The target is an integrase from Pseudomonadota, or possibly a single domain of it, with the sequence MNIEILLKRSVPGAKKTVEDHIARGQRIAEAIQKNFNISEPWQWQAKHLRWMLQGWANKFSLATQKDYWRTARVLASALDHWPDWEPYLRGQWSPHGVGGRPAKLARGRTDKSKD

The binder is a nanobody (VHH) of 123 residues, which starts as QVQLVESGGGLVQAGGSLRLSCAASESISGIKFMGWFRQAPGPEREFVATINLRSGLTYYRNSVKGRFTISRDNAKNTVYLQMNNMKPEDTAVYYCAALARSDGDSIDLTLYWGQGTQVTVSS

Computed backbone of the complex, before any changes:
């Protein structure tokens, strides 16, 4: 519902590119609502976008999966989550490949917390 | 334990104004967004306005843009919704919401809801 408000306020770029992100973002929101019963993007967790990329979007071509990853980046950035969520949202659809929740036992190399 | 404290609801004539406030408990750390949703008779709680507490960026439902203003207290844990030029269709229960990091970590978030306050606009 609120994807247009979110992205028109937050996303710089060519008007057509923003409209493409809005259209894909609305499809993402519909998929999340159907599977998790969450109607507002403000309620999303990283796992919902990961589910969208790994599960729901897996039926599309890799080129389309990359488009949905770019839209997920735009959505998470507008919601101020992207730096925190980005490693968790990596996969075959992203430039850096393998993603997932960082291992919590061997963290001194990638975790900001220090001893 | 009360996490969000709402106030300011009530009865107002069409064209009038109300100011809602919502104070978040200091026990909620890592709040990223605060805002207001409303529920009229019907199935859905609808978005009204939010503010990003880091950037100050605000978002409004189109039907309230120009009439409603969300703002933040300098104390950081309180937001206000100034509602001007109110219309009968603004009648609803208004809910404060806060989106915060669950454990101070980067990934998990918790969404808190207030108890709701009735706003009624008479014609």
């Amino acid at each position: 519902m609120n994807i247009e408000i979110l992205l028109k306020r937050s996303v710089p770029g060519a008007k057509k590119t923003v409209e493409d992100h809005i259209a894909r973002g609305q499809r993402i929101a519909e998929a999340i609502q159907k599977n998790f019963n969450i109607s507002e993007p403000w309620q999303w967790q990283a796992k919902h976008l990961r589910w969208m990329l790994q599960g729901w979007a897996n039926k599309f071509s890799l080129a389309t999966q990359k488009d949905y990853w770019r839209t997920a980046r735009v959505l998470a950035s507008a919601l101020d989550h992207w730096p925190d969520w980005e490693p968790y949202l990596r996969g075959q659809w992203s430039p850096h490949g393998v993603g997932g929740r960082p291992a919590k036992l061997a963290r001194g190399r990638t975790d900001k917390s220090k001893d | 334990q009360v996490q969000l404290v709402e106030s300011g609801g009530g009865l107002v004539q069409a064209g009038g104004s109300l100011r809602l406030s919502c104070a978040a408990s200091e026990s909620i750390s890592g709040i990223k967004f605060m805002g207001w949703f409303r529920q009229a008779p019907g199935p859905e709680r609808e978005f009204v306005a939010t503010i990003n507490l880091r950037s100050g960026l605000t978002y409004y439902r189109n039907s309230v843009k120009g009439r409603f203003t969300i703002s933040r207290d300098n104390a950081k844990n309180t937001v206000y919704l100034q509602m001007n030029n109110m219309k009968p269709e603004d009648t609803a229960v208004y809910y404060c919401a806060a989106l915060a990091r669950s454990d101070g970590d980067s990934i998990d978030l918790t969404l808190y809801w207030g108890q709701g306050t009735q706003v009624t606009v008479s014609s």

Residues are numbered sequentially along each chain, without an antibody numbering scheme. The site on the target is largely helical. It takes in Ile5, Leu6 and Arg9 near the amino terminus, a stretch around Trp42 and Gln45, and a segment from Leu79 to Tyr88 that includes the acidic Asp80 and Asp84. In the starting design, the binder's Phe33 in CDR1 rests against the target's Trp42, Leu79 and Asp80, while the binder's Lys32 and Arg54 pair with Asp84 and Asp80, respectively. Tyr59 in CDR2 covers the target's amino-terminal helix, and CDR3 reaches toward its Gln45, Trp85 and Tyr88. All structures and outcomes described here are computed, and none has been measured. Every substitution is in the binder, and each round is made from, and compared with, the best design so far.

The first round, F33L, is strongly disfavored by the calculation. Phe33 lies against the target's Trp42, Leu79 and Asp80, whereas with leucine the nanobody cannot be placed reliably on the target. Leucine is still hydrophobic but is smaller and has no flat ring, which suggests that this patch needs a broad aromatic surface. The starting design is kept.

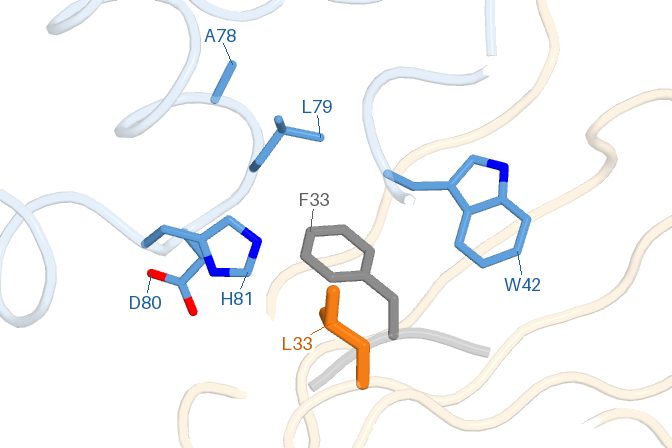
F33L is shown near the target's Trp42, Leu79 and Asp80, with the old side chain in gray, the new one in orange and target residues in blue. Only one of the repeated predictions is pictured each time, with dashes for its possible hydrogen bonds; some don't hold up in repeat predictions, and the text doesn't count them.

The second round combines I107V and L109S in CDR3 and is predicted to stabilize the complex. Val107 keeps the isoleucine's contact with the target's Tyr88 and its backbone hydrogen bond to Trp85, and trades contacts with the target's Ala46 and Arg101 for Asp84 and Trp85. Leu109 lay against the target's His81 and Trp85 and made a backbone hydrogen bond to Gln45; serine only grazes His81. Between the two, the binder's Asp108 now meets Gln45 and hydrogen-bonds to the backbone of Ala46. Smaller side chains may let the loop settle differently, although neither substitution can be credited alone. Both are carried forward.

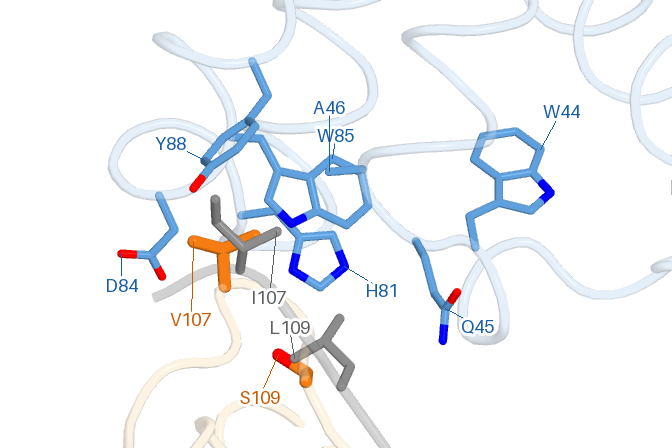
I107V and L109S are shown among the target's Gln45, Ala46, His81, Trp85 and Tyr88.

In the third round, G30S, F33W, D103E and L111D are together expected to help. Trp33 retains the contacts with the target's Trp42 and Leu79, reaches Met1, and hydrogen-bonds to the backbone of Leu79, as its indole NH allows and a phenyl ring does not. Positions 30 and 103 have no lasting contact before or after, and Asp111 only brushes the target's Gln43 and Gln45. The pose shifts: the binder's framework residues Phe37 and Phe47 gain the target's Gln43 and Glu40, respectively, and Ser109 gains a backbone hydrogen bond to Gln45, while contacts of Phe47 with Ile5, Leu57 with Arg9 and Lys32 with Asp80 are lost. Tryptophan is a plausible source of the gain, but its effect is not isolated. All four substitutions are retained.

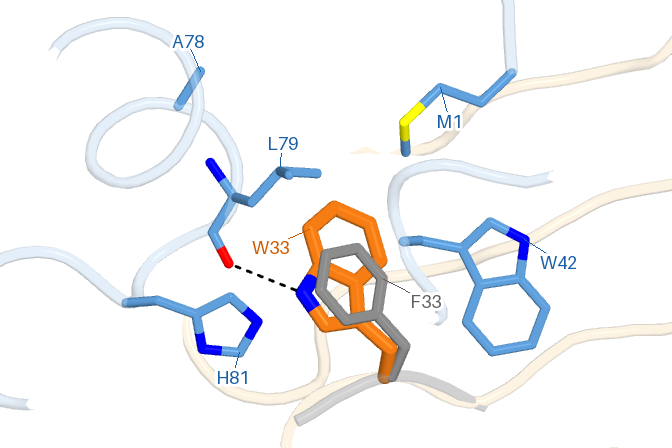
F33W is shown beside the target's Met1, Trp42 and Leu79, with the old binder laid onto the new pose.

The calculation favors T110P in the fourth round. Thr110 only skims the target's Gln45, and proline makes no steady contact, so direct interactions do not explain the gain. Nearby, the binder's Val107 picks up the target's Ala46, while the binder's Arg101 loses its salt bridge to Asp84 and Ser109 loses some contact with Gln45. Proline restricts the backbone and may hold CDR3 in a suitable shape. This variant becomes the best design so far.

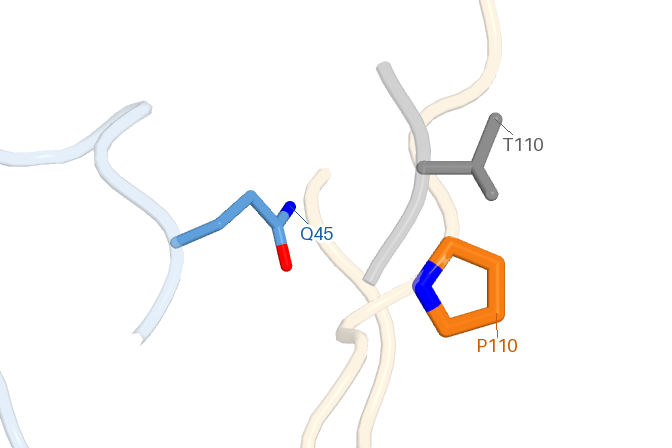
T110P is shown next to the target's Gln45.

The fifth round makes T50S in CDR2, which is predicted to destabilize the complex severely. Thr50 sits against the target's Trp42, and the serine variant has no dependable binding pose. The two side chains differ by one methyl group, so that group probably fills space beside the tryptophan ring or steadies the local structure. Threonine stays.

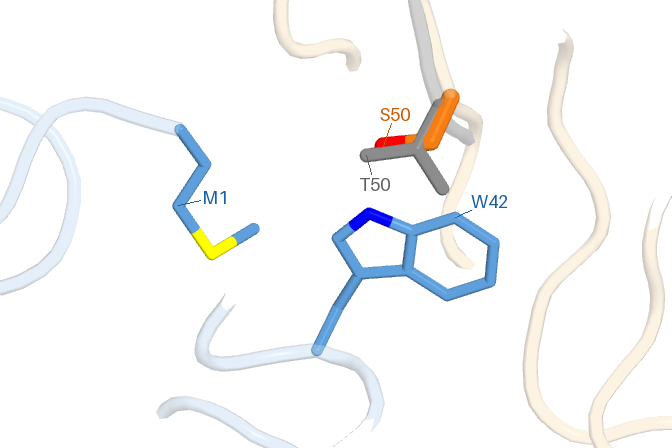
T50S is shown near the target's Met1 and Trp42, with the variant laid onto the earlier design's pose.

Pairing T50V with L99F in the sixth round is expected to hurt badly. The binder's Thr50 and Leu99 both touch the target's Trp42, and once they are replaced the model finds no convincing complex. Valine keeps the shape of threonine but lacks its hydroxyl, and phenylalanine may be too bulky for the space that leucine fills. Either could be responsible, and neither is kept.

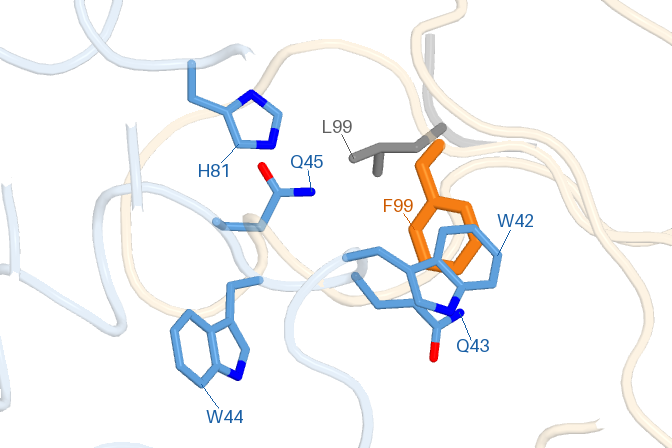
L99F is shown near the target's Trp42, Gln43 and Trp44, with the variant laid onto the earlier design's pose.

The seventh round introduces L57V, L99S, D108F and S109T, a set heavily disfavored by the calculation. In the best design so far, Leu57 is again in contact with the target's Arg9, Leu99 meets Trp42, and Asp108 and Ser109 lie by Gln45, the serine making a backbone hydrogen bond. The variant cannot be docked with confidence and is discarded. Serine at position 99 removes nonpolar surface from beside Trp42, which is one possible cause among the four changes.

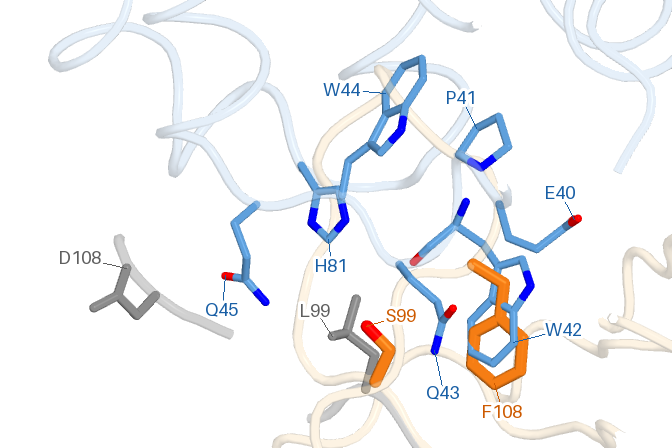
D108F and L99S are shown near the target's Trp42, Gln43 and Gln45, with the variant laid onto the earlier design's pose.

W33L, alone in the eighth round, is predicted to destabilize the complex greatly. Trp33 spans the target's Met1, Trp42 and Leu79 and hydrogen-bonds to the Leu79 backbone; with leucine, no reliable pose remains. The result echoes the first round in a different background and strengthens the inference that position 33 needs an aromatic ring. Tryptophan is retained.

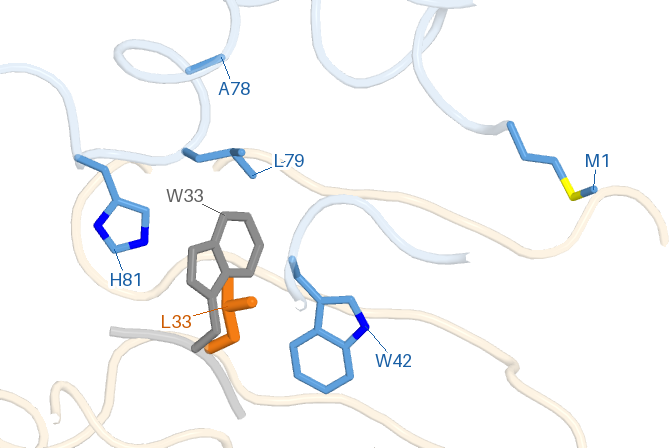
W33L is shown beside the target's Met1, Trp42 and Leu79.

The ninth round brings together T50S, Y59I, A97D and L99I and is expected to hurt considerably. Tyr59 covers the target's Met1, Ile5, Leu6 and Arg9, while Thr50, Leu99 and, more lightly, Ala97 border Trp42. The variant's position on the target is uncertain. Isoleucine would probably cover less than tyrosine, and aspartate puts a charge beside a nonpolar ring, but T50S is already very damaging alone, so little can be concluded about the others. None is adopted.

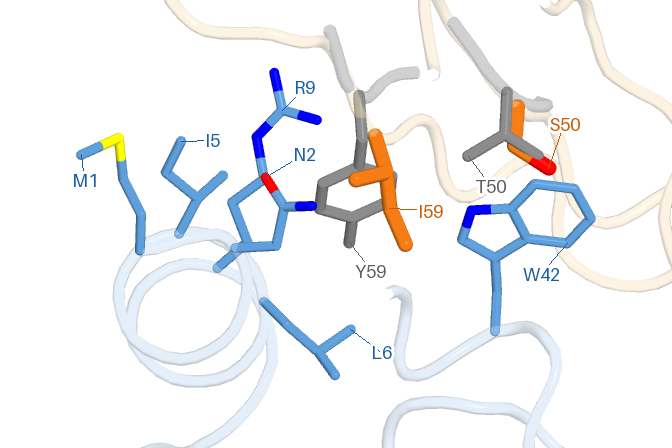
Y59I and T50S are shown with the target's Met1, Ile5, Leu6, Arg9 and Trp42.

In the tenth round, R54H and V107K leave the predicted stability about the same. His54 stays against the target's Asp80, with a hydrogen bond in place of the arginine's salt bridge. Lys107 keeps the valine's contacts with the target's Ala46 and Tyr88, presumably through its hydrocarbon stem, and makes a backbone hydrogen bond to Trp85. The binder's Phe47 loses touch with the target's Met1. Both positions appear to accept replacements that preserve their contacts, although opposing effects could be cancelling. The best design so far is unchanged.

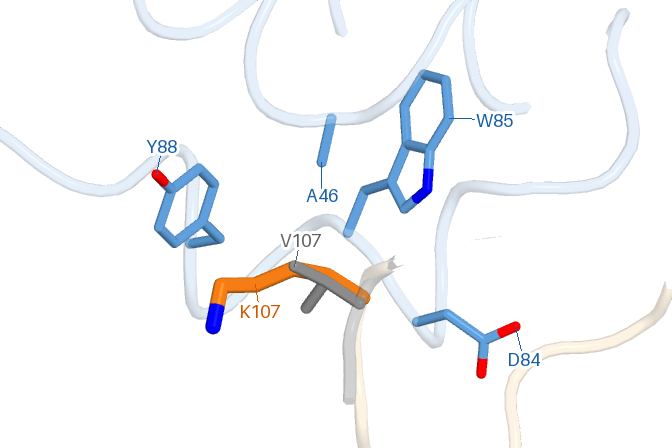
V107K is shown among the target's Ala46, Asp84, Trp85 and Tyr88.

The calculation strongly disfavors the eleventh round, which makes G35D, T58I, A97W and S109N. Ile58 and Asn109 preserve the hydrogen bonds to the target's Arg9 and Gln45, as is reasonable for bonds made by the binder's backbone. Asp35, like the glycine, only grazes the target's Trp42, while Trp97 presses against Trp42 and Gln43 where alanine hardly reached. The pose moves. The binder's Lys32 and Asn52 gain contacts with Asp80, and Tyr59 with Trp42, but Trp33 and Phe47 lose Met1, and Phe37 loses Trp42. Added bulk and charge near Trp42 may displace the surrounding aromatic residues. The set is dropped.

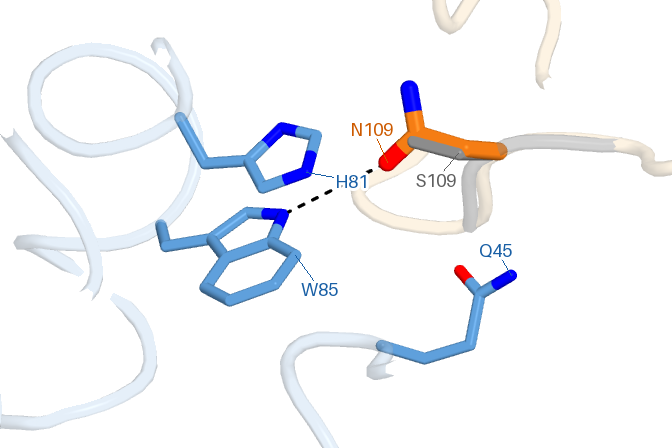
S109N is shown with the target's Gln45, His81 and Trp85.

W33F, N52D, R54I and L57D, in the twelfth round, are predicted to destabilize the complex markedly. No trustworthy pose emerges, and the variant is set aside. Phenylalanine supports a complex in earlier designs, though it lacks the tryptophan's hydrogen bond to the target's Leu79. Leu57, which leans on the target's Arg9, becomes charged. Perhaps more significantly, Arg54 can no longer form its salt bridge to the target's Asp80, and the neighboring Asn52 becomes an acid that could repel that residue.

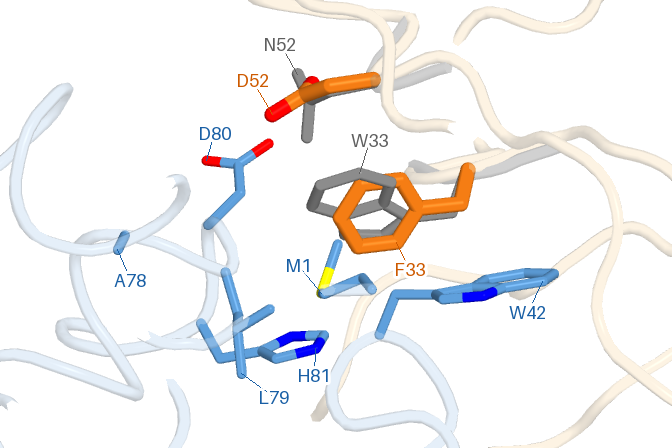
W33F and N52D are shown near the target's Trp42, Leu79 and Asp80, with the variant laid onto the earlier design's pose.

The thirteenth round, T50G with L57Y, is expected to do substantial harm. Glycine removes the side chain that meets the target's Trp42, tyrosine enlarges the one beside Arg9, and the model can no longer settle on a binding arrangement. Given the result with serine, the loss at position 50 could be explanation enough, leaving the effect of Tyr57 unknown. Neither change is carried forward.

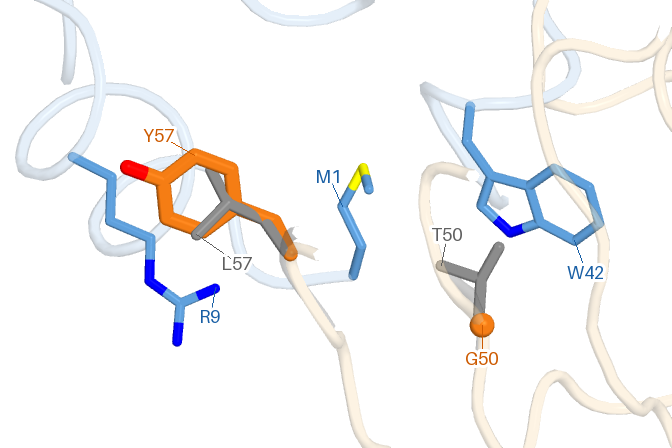
L57Y and T50G are shown near the target's Met1, Arg9 and Trp42, with the variant laid onto the earlier design's pose.

For the fourteenth round the substitutions are I31M, W33N, N52L and L57S, and the calculation weighs heavily against them. Ile31 has no persistent target contact, Asn52 lightly touches the target's Leu79 and Asp80, and Leu57 rests on Arg9. The variant yields no credible pose and is rejected. Replacing Trp33 with a small polar residue is the likeliest cause, since even leucine serves poorly against the target's Met1, Trp42 and Leu79.

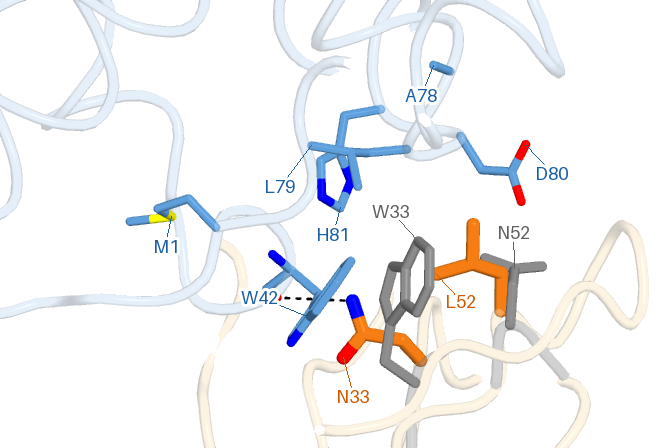
W33N and N52L are shown with the target's Met1, Trp42, Leu79 and Asp80.

The fifteenth round applies G35I, N52D, L57I and A97Y, with a large predicted loss of stability. Ile35 makes fuller contact with the target's Trp42 than glycine does, Tyr97 skims Trp42 and Gln43, Ile57 stays on Arg9, and Asp52 gives up the asparagine's slight contact with Leu79 and Asp80. In the shifted pose, the binder's Lys32 touches Asp80 but loses its hydrogen bond to His81 and its salt bridge to Asp84, and Trp33 loses Met1. As in the eleventh round, enlarging positions 35 and 97 may push the binder out of register. The variant is not kept.

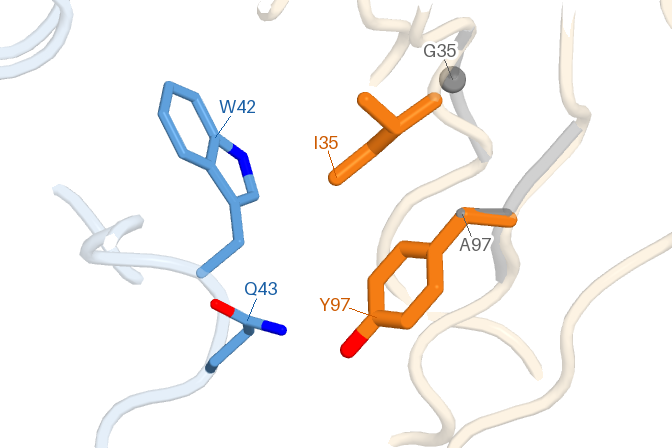
G35I and A97Y are shown beside the target's Trp42 and Gln43, with the old binder laid onto the new pose.

L99H, in the sixteenth round, is expected to hurt. Histidine keeps the leucine's contact with the target's Trp42, adds Gln43 and hydrogen-bonds to the backbone of Trp44, so the contacts alone do not account for the decline. The cost of burying a polar ring beside Trp42 may outweigh the new bond. Leucine remains.

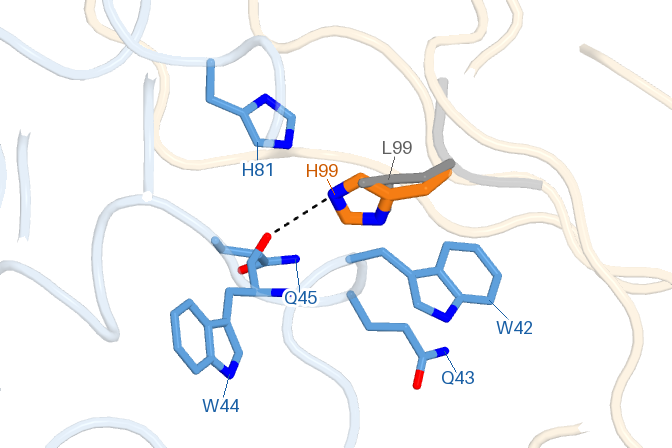
L99H is shown with the target's Trp42, Gln43 and Trp44.

The seventeenth round combines R54D, T58V, A97D and L99M and is sharply disfavored by the calculation. The variant has no well-defined place on the target and is discarded. Asp54 would turn the salt bridge with the target's Asp80 into a meeting of like charges, and Asp97 would bring charge close to Trp42. Valine could in principle keep the backbone hydrogen bond from position 58 to the target's Arg9, and methionine keeps position 99 nonpolar, but the separate effects cannot be resolved.

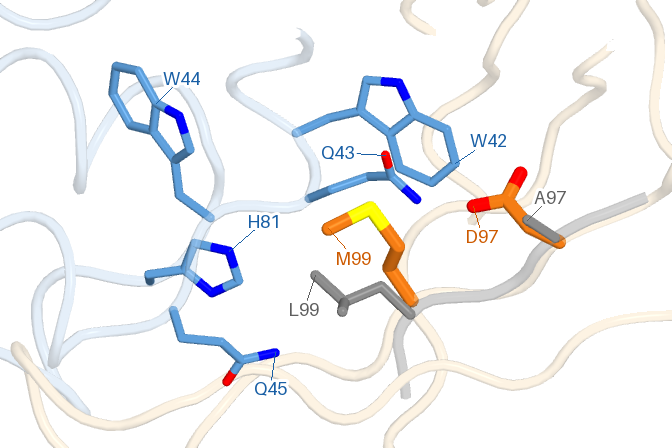
L99M and A97D are shown near the target's Trp42, Gln43 and Trp44, with the variant laid onto the earlier design's pose.

The best design overall is the one from the fourth round, which carries G30S, F33W, D103E, I107V, L109S, T110P and L111D. Its interface is modelled with confidence, and it is predicted to form a far more stable complex than the starting design. Its sequence is QVQLVESGGGLVQAGGSLRLSCAASESISSIKWMGWFRQAPGPEREFVATINLRSGLTYYRNSVKGRFTISRDNAKNTVYLQMNNMKPEDTAVYYCAALARSEGDSVDSPDYWGQGTQVTVSS

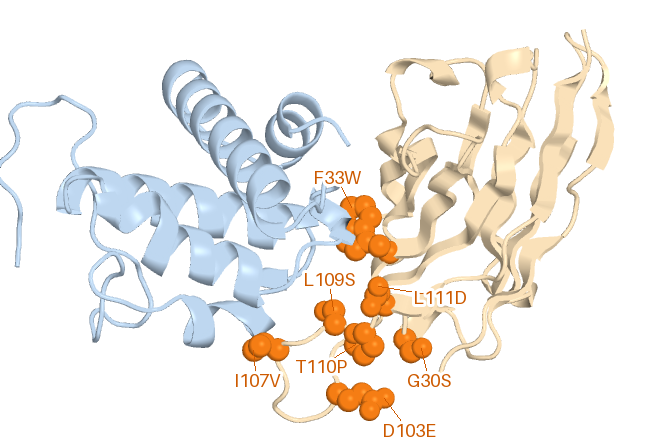
The whole final complex is shown with the target in pale blue, the binder in pale orange and the side chains that differ from the start as orange spheres.

The predictions favor a binder that fits closely around the target's Trp42, using Trp33, Phe37, Phe47, Thr50 and Leu99. The clearest preferences, each backed by a single substitution, are an aromatic ring over leucine at position 33, threonine over serine at 50, leucine over histidine at 99, and proline over threonine at 110, where the benefit is probably to loop shape. On one flank, the binder's Tyr59 and Leu57 and the backbone of Thr58 engage the target's amino-terminal helix. On the other, Lys32 and Arg54 complement the target's Asp84 and Asp80, although a hydrogen-bonding histidine appears acceptable at 54. In CDR3, position 107 supplies hydrocarbon surface for the target's Ala46 and Tyr88, and the backbone of 109 bonds to Gln45. The calculations argue against shrinking the side chains at 33 and 50 and, less certainly because these changes only occur in combinations, against bulk or charge at 35 and 97 and acidic residues facing the target's Asp80.